The target is D,D-heptose 1,7-bisphosphate phosphatase, a bacterial enzyme. Its site for this nanobody combines helical surfaces, a short strand and the adjoining loops.

Target sequence: MPKPAIFLDRDGTLIEERHYLSEPAQVSIFPGAIEALSQLSQAGYALVIVTNQSGIGRGLFTEDQLAIVHRHLEKSLADGGVSLDGIYHCPHAPDQACECRKPLPGLVRRACDDLGLDPARSWVIGDKPADVALGMNVGARPILVLTGYGESSRTAPEVAAASAHIAEDLPSATRFILDSH

Starting nanobody: EVQLVESGGGLVQPGGSLRLSCAASGFTIDDVKFIGWVRRAPGKGEELVARIYRSNEHTSYADSVKGRFTISADISKNTAYLQMNSLRVEDTAVYYCAKADSILYGGGGYFDYWGQGTLVTVSS

The two are predicted to dock like this:
């Protein structure tokens, strides 16, 4: 039976926003995020990062540089007892045709195919309007967090259209998810 | 010592079948994130053929082989398999068994450790 998942934005949601982050030393995980992810994993959710990384398409950093950052992130979470199920990124600049730049569903659909996940039983957590719209586009429940760009995002048409739950941060989003079950 | 040893390759006519085996030693295949098969055709890059996500045993396949190939694992024998049916000339490649202990891996493949490979030739 396909497993429910948390589709999580990276920048501004799990780690501090560092525009065009390209080095492991720039990774700063928000307080309480590791414990929140641990609780979600223990509740039976797969943990999947879905992130737009247009710095690659813009020529600001490479796939290899991003892979080094993501190995560091995976290890940092594992050192705190959290095992990710996947990390998926869109490398395209906004003007490049693709199927994967959020809110397009390509990253979520690929993760579901690869990992056996059910979007209808899943949540999308992010700090940007594209994350909320992604949730609606794949039939998952969106949550907007107010970290990162979340305060400016909360008035966006996508948030109102989705009737998205608004949480202060990832730990608060986690409490809401767990209380809903 | 970690090892993945492929066997079962050979020459087969189009429409034929082969079963590849991948015997693992030095680790338990139930403990990895992924185990699967990658192929390299002459003059071409690597293509992920099939893999199992060990956490829930979910299988995934390249579009080019869906419905024809089946990946499986036998934990008691510490062995993964690739059943290849309805083989085509374009399936000719070296097939590598591979594993990943991480959800990320470098290079052109989706894995961080590879076996030596076994040659499959599909020719009329």
């Amino acid at each position: 039976m396909p497993k429910p998942a948390i589709f999580l934005d990276r920048d501004g949601t799990l780690i501090e926003e560092r525009h065009y982050l390209s080095e492991p030393a720039q990774v700063s995980i928000f307080p309480g995020a590791i414990e929140a992810l641990s609780q979600l994993s223990q509740a039976g959710y797969a943990l999947v990062i879905v992130t737009n990384q247009s710095g690659i398409g813009r020529g600001l950093f490479t796939e290899d540089q991003l892979a080094i950052v993501h190995r560091h992130l995976e290890k940092s979470l594992a050192d705190g007892g959290v095992s990710l199920d996947g990390i998926y990124h869109c490398p395209h600049a906004p003007d490049q045709a693709c199927e994967c730049r959020k809110p397009l569903p390509g990253l979520v659909r690929r993760a579901c195919d690869d990992l056996g996940l059910d979007p209808a039983r899943s949540w999308v957590i992010g700090d940007k309007p594209a994350d909320v719209a992604l949730g609606m586009n794949v039939g998952a429940r969106p949550i907007l967090v107010l970290t990162g760009y979340g305060e400016s995002s909360r008035t966006a048409p996508e948030v109102a259209a989705a009737s998205a739950h608004i949480a202060e941060d990832l730990p608060s989003a986690t409490r809401f998810i767990l209380d809903s079950h | 010592e970690v090892q993945l040893v492929e066997s079962g390759g050979g020459l087969v006519q189009p429409g034929g079948s082969l079963r590849l085996s991948c015997a693992a030693s030095g680790f338990t295949i139930d403990d990895v994130k992924f185990i699967g098969w990658v192929r390299r055709a002459p003059g071409k890059g690597e293509e992920l053929v099939a893999r199992i996500y060990r956490s829930n045993e979910h299988t995934s396949y390249a579009d080019s082989v869906k419905g024809r190939f089946t990946i499986s694992a036998d934990i008691s024998k510490n062995t993964a398999y690739l059943q290849m049916n309805s083989l085509r000339v374009e399936d000719t490649a070296v097939y590598y068994c591979a594993k990943a202990d991480s959800i990320l891996y470098g290079g052109g493949g989706y894995f961080d450790y590879w076996g030596q490979g076994t040659l499959v030739t599909v020719s009329s």

On the target, the site includes the strand Gly86 to His89, helical residues between Glu63 and Glu74, and a patch around Asp114 and Leu115. Numbering is sequential along each chain, not by an antibody scheme. All structures and binding effects here are computed, and none is measured.

## Variant 1

Binding after Phe34Trp/Arg51Leu is predicted to be weaker, so the starting nanobody remains the working design. In CDR2, Arg51 forms a salt bridge with target Asp114, which the shorter, uncharged leucine hardly reaches. In CDR1, either aromatic residue at 34 rests against target Leu115. The lost charge pair is the likelier cause, although neither substitution is tested alone.

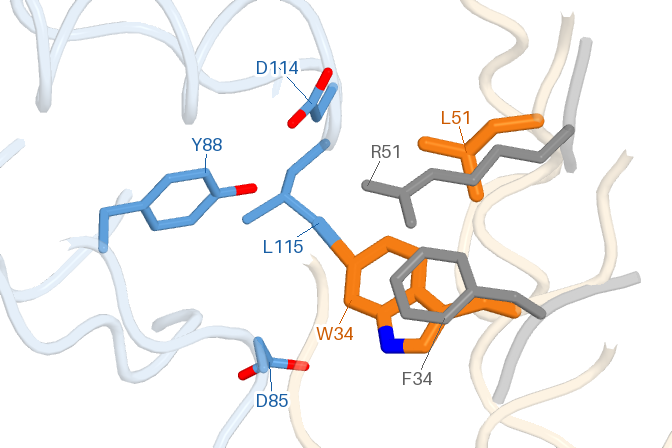
Phe34Trp/Arg51Leu near target Asp114 and Leu115, with old side chains gray, new ones orange and target residues blue. The close-ups each come from a single predicted structure, whose polar contacts are dashed; the text follows the consensus of the predictions, so the two can differ.

## Variant 2

Modelled binding after Ile103Val moves upward, and this variant becomes the working design. Valine at this CDR3 position keeps the backbone hydrogen bond to target Glu74 and the packing along target Leu84 to Ile87. It gives up packing against Glu74 but adds a backbone-to-backbone hydrogen bond with Ile87. Being one carbon smaller may let the loop settle against the target strand.

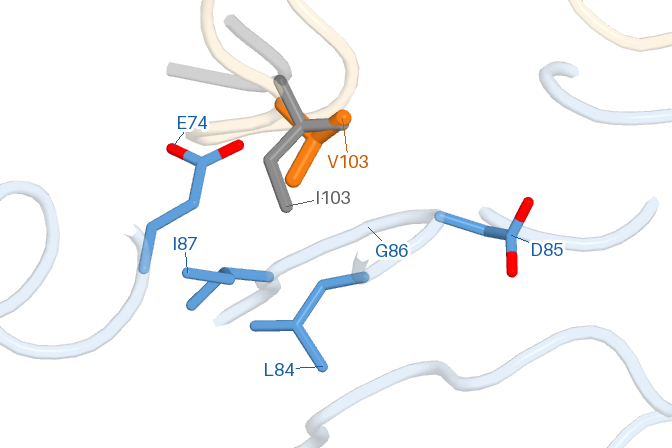
Ile103Val beside target Glu74 and Leu84 to Ile87.

## Variant 3

The Asp30Ser/Asp101Ser/Leu104Ile mutant is expected to bind about as well as the working design, and is not retained. Binder positions 30 and 101 make little or no contact in either form. Ile104 keeps leucine's packing against target Ala67, His70 and Arg71 and adds Glu74. Binder residues 105 to 107 also gain contacts, yet these additions bring no evident benefit.

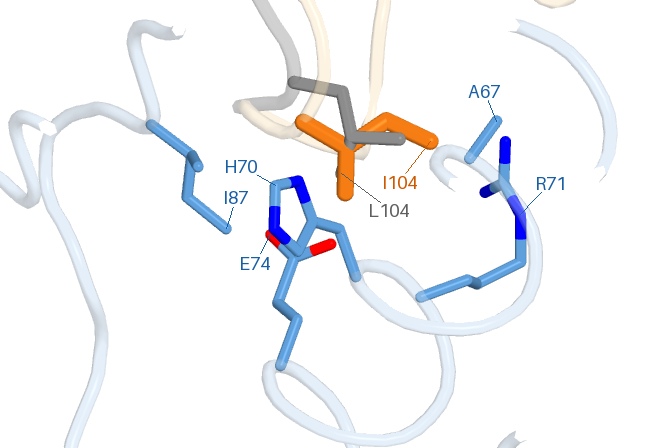
Leu104Ile among target Ala67, His70, Arg71 and Glu74.

## Variant 4

For Val103Leu/Leu104Ser, the predicted verdict is a severely impaired binder. The variant cannot be placed reliably on the target, so its contacts are unknown. Leucine may fit poorly where valine meets the target strand, and serine removes most of the nonpolar surface facing the target helix.

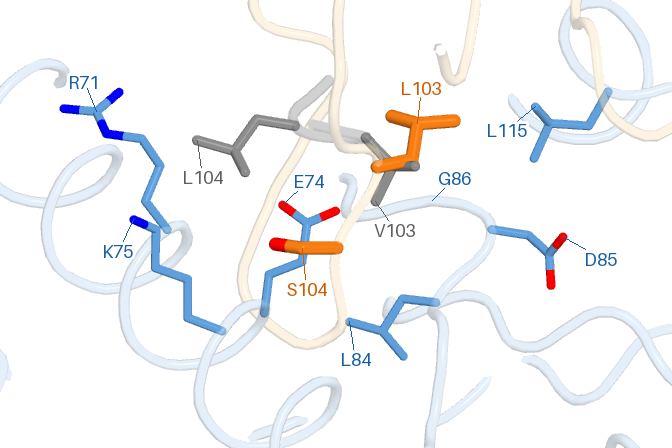
Val103Leu/Leu104Ser laid onto the working design's pose, near target Arg71, Glu74 and Leu84.

## Variant 5

Computed binding after Lys33Tyr/Tyr105Phe is far weaker. In the working design, Lys33 hydrogen-bonds to target Ser83, while Tyr105 lies against target His89 and pairs its backbone with target Ile87. The substitutions remove a positive charge and the hydroxyl at 105, but no dependable pose emerges to show which matters.

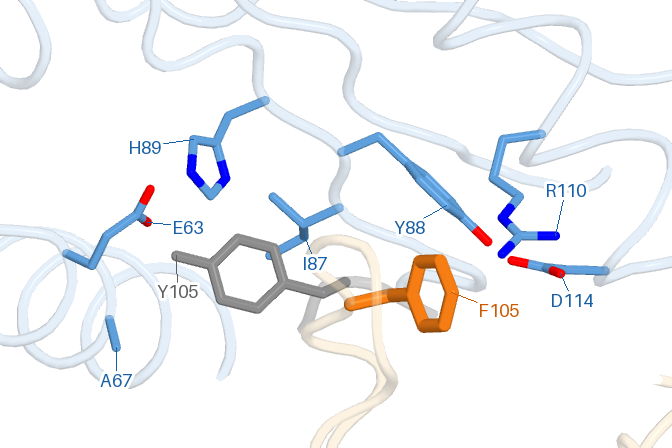
Tyr105Phe with target Ile87, Tyr88 and His89.

## Variant 6

After Phe34His/Gly106Ser/Asp112Thr, modelled binding rises, and all three substitutions join the working design. His34 loosens the contact with target Leu115. Ser106 now grazes target Glu63, Ala67 and His89, and Thr112 grazes target Arg71, where their predecessors make no lasting contact.

Elsewhere, binder Arg51 gains a hydrogen bond to the backbone of target Asp114, binder Tyr110 gains one to target Tyr88, and binder Val103 packs against target Glu74. The benefit may therefore be indirect, and cannot be assigned to one substitution.

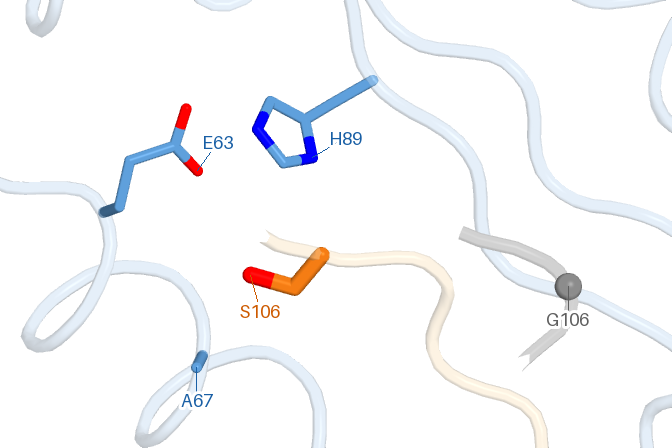
Gly106Ser near target Glu63, Ala67 and His89, with the old binder laid onto the new pose.

## Variant 7

The Glu57Asp/Ser106Ile mutant is expected to bind more tightly, and becomes the working design. Ile106 packs against target Glu63, Ala67 and His89, which serine only brushes. Neither acid at binder position 57 engages the target steadily. The larger nonpolar side chain at 106 is thus the probable contributor, though its effect is not isolated.

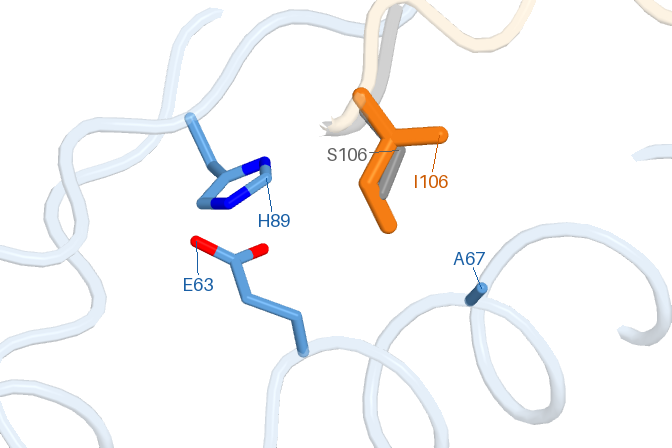
Ser106Ile beside target Glu63, Ala67 and His89.

## Variant 8

For Asn56Gln, the prediction is a greatly impaired binder. Asn56 in CDR2 hydrogen-bonds to the backbone of target Leu115. Glutamine instead lies against target Lys3, and binder Ile106 loses its packing with target Glu63. Both side chains carry an amide, so the extra methylene probably spoils the geometry of the bond.

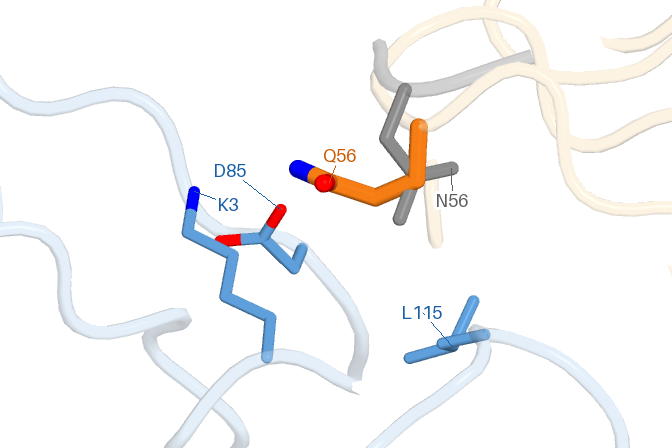
Asn56Gln with target Lys3, Asp85 and Leu115.

## Variant 9

Binding after Val103Trp/Ile106Asn is predicted to be much weaker. Trp103 makes backbone hydrogen bonds with target Asp85 and Ile87 but loses valine's packing, and Asn106 retains only target His89. The pose shifts: binder Lys33 gains contacts with target Ser83 and Asp85, while binder Tyr110 loses its bonds to target Tyr88 and Asp114. Tryptophan's bulk may displace the loop, with the polar residue at 106 adding to the cost.

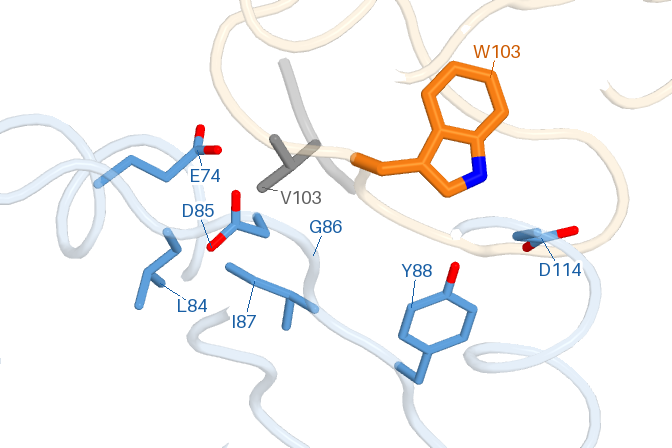
Val103Trp beside target Glu74, Asp85 and Ile87.

## Variant 10

With Leu104Tyr, modelled binding falls sharply relative to the working design. Tyrosine adds a hydrogen bond to target His89 but loses leucine's packing against target Arg71. Binder Ile106 also loses target Glu63, and binder Arg51 approaches the like-charged target Arg110. The ring seems to be accommodated at the expense of the wider interface.

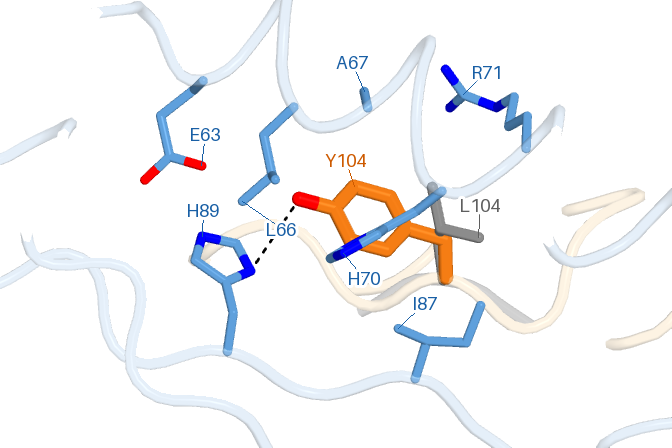
Leu104Tyr among target Ala67, His70, Arg71 and His89.

## Variant 11

The His58Asn/Ser102Leu/Val103Arg mutant is expected to bind far less tightly. In the working design, His58 hydrogen-bonds to the backbone of target Asp113 and covers Asp114 to Gly116, while binder Ser102 hydrogen-bonds to target Glu74. Leucine lacks serine's hydroxyl, and arginine puts a long, charged chain in valine's compact place. These explanations are tentative, since the variant has no trustworthy pose.

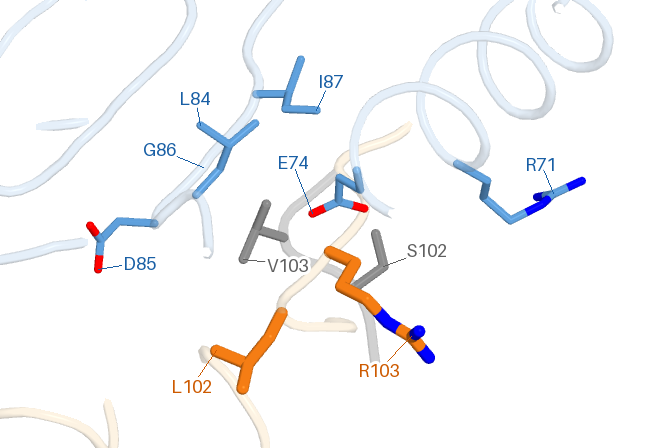
Ser102Leu/Val103Arg near target Glu74 and Leu84 to Ile87.

## Variant 12

For Leu104Glu, the computed verdict is an impaired binder. Glutamate forms a salt bridge with target Arg71 and a hydrogen bond to target His70, but no longer packs against Ala67. Binder Arg51 loses its salt bridge to target Asp114, and binder Ile106 loses target Glu63. The new polar contacts apparently do not repay these losses.

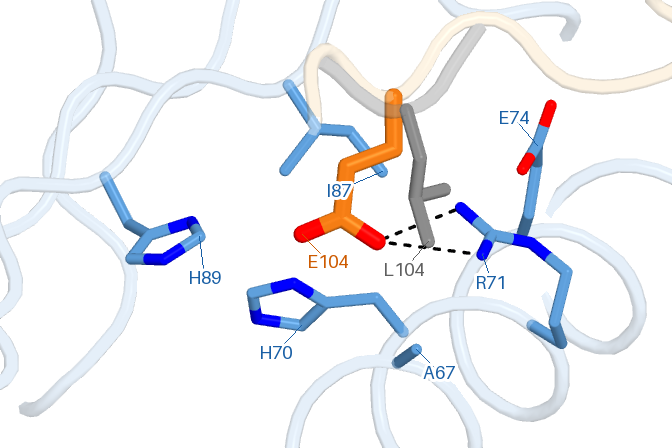
Leu104Glu beside target Ala67, His70 and Arg71.

## Variant 13

Predicted binding after Leu104Ile/Tyr110Asp is far weaker. Binder Tyr110 both packs against and hydrogen-bonds to target Tyr88 and Asp114, and aspartate trades all this for a salt bridge with target Arg71. Binder positions 104 and 106 both lose target Ala67, and 106 also loses Glu63. Leu104Ile is tolerated in variant 3, in a different background, which points toward the missing tyrosine.

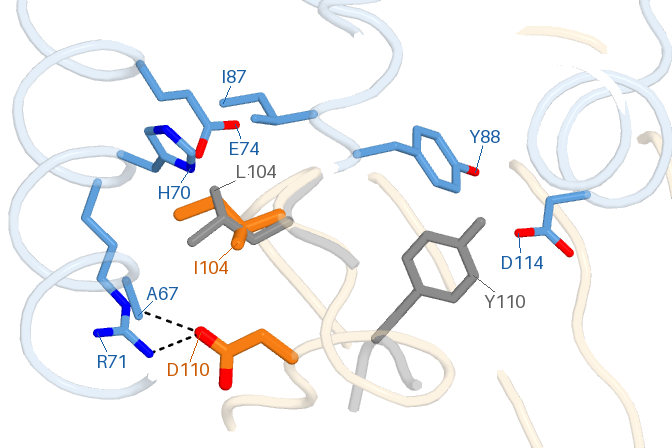
Leu104Ile/Tyr110Asp with target Ala67, Arg71, Tyr88 and Asp114.

## Variant 14

After Tyr53Arg/Asn56Trp, modelled binding drops steeply. Arg53 replaces tyrosine's hydrogen bond and packing at target Asp85 with a salt bridge. Trp56 keeps the bond to the backbone of target Leu115 and adds packing there and at target Lys3 and Asp85. Binder His58 gains a bond to the backbone of target Gly116, while binder Ile106 loses target Glu63. These contacts do not readily explain so large a decline.

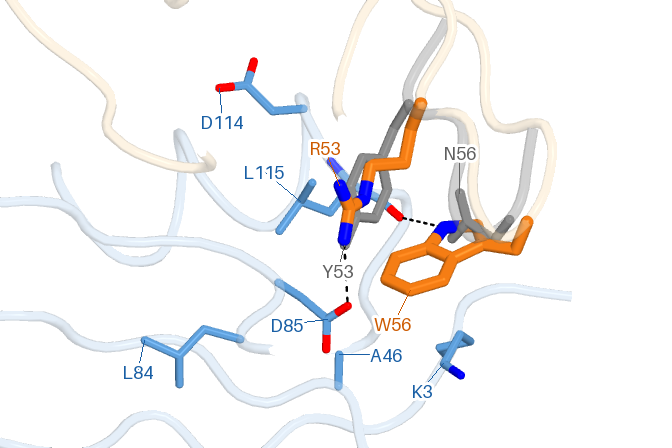
Tyr53Arg/Asn56Trp near target Lys3, Asp85 and Leu115.

## Variant 15

The Lys33Gly/Tyr53Trp/Ser55Ile mutant is expected to bind much less tightly than the working design. Binder Lys33 and Ser55 only skim the target, whereas Tyr53 engages target Asp85 and Leu115. Replacing its phenol with a bulkier indole is a plausible cause, but the pose is too uncertain to confirm this.

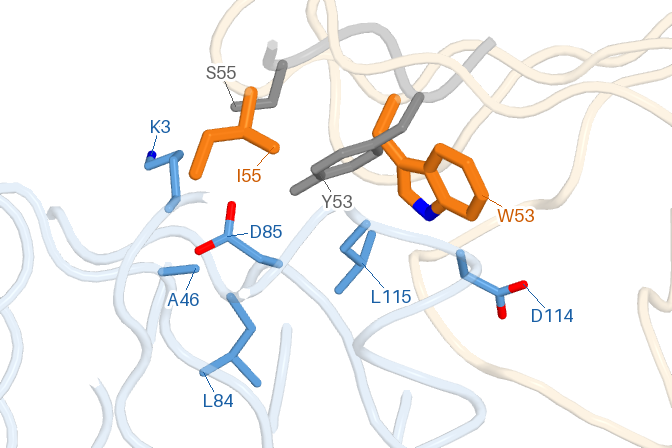
Tyr53Trp/Ser55Ile near target Asp85 and Leu115.

## Overall result

Variant 7 is the best design, with a confidently modelled interface and far better predicted binding than the start. It differs from the start by Phe34His/Glu57Asp/Ile103Val/Gly106Ile/Asp112Thr.

Final sequence: EVQLVESGGGLVQPGGSLRLSCAASGFTIDDVKHIGWVRRAPGKGEELVARIYRSNDHTSYADSVKGRFTISADISKNTAYLQMNSLRVEDTAVYYCAKADSVLYIGGGYFTYWGQGTLVTVSS

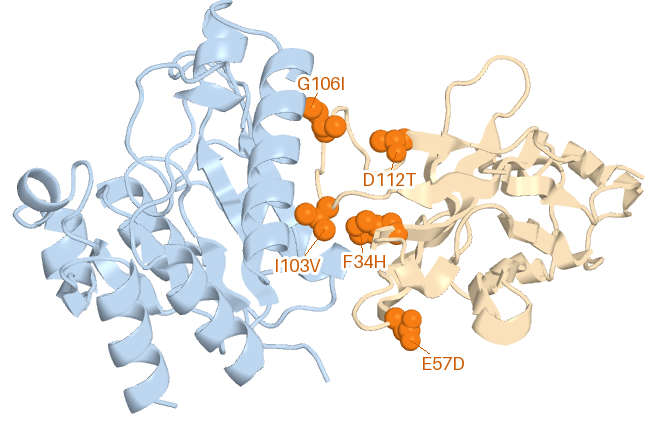
The final complex, with the target pale blue, the binder pale orange and side chains that differ from the start as orange spheres.

## What the target favors

In CDR3, the predictions favor nonpolar side chains of fitting size: compact Val103 along the target strand, Leu104 against the helix at target His70, and Ile106 over target Glu63, Ala67 and His89. The backbones of binder Val103 and Tyr105 pair with target Ile87, binder Ser102 bonds to target Glu74, and binder Tyr110 spans target Tyr88 and Asp114.

In CDR2, they favor a positive Arg51 opposite target Asp114, Tyr53 at target Asp85, and the short amide of Asn56 at the backbone of target Leu115, with binder His58 alongside.

The predictions argue against lengthening binder position 56 or placing tyrosine or glutamate at 104. Less directly, through combined substitutions, they also disfavor enlarging 103 or replacing binder Arg51, Tyr53 or Tyr110. Here, an added salt bridge or hydrogen bond is a poor trade when it costs established packing.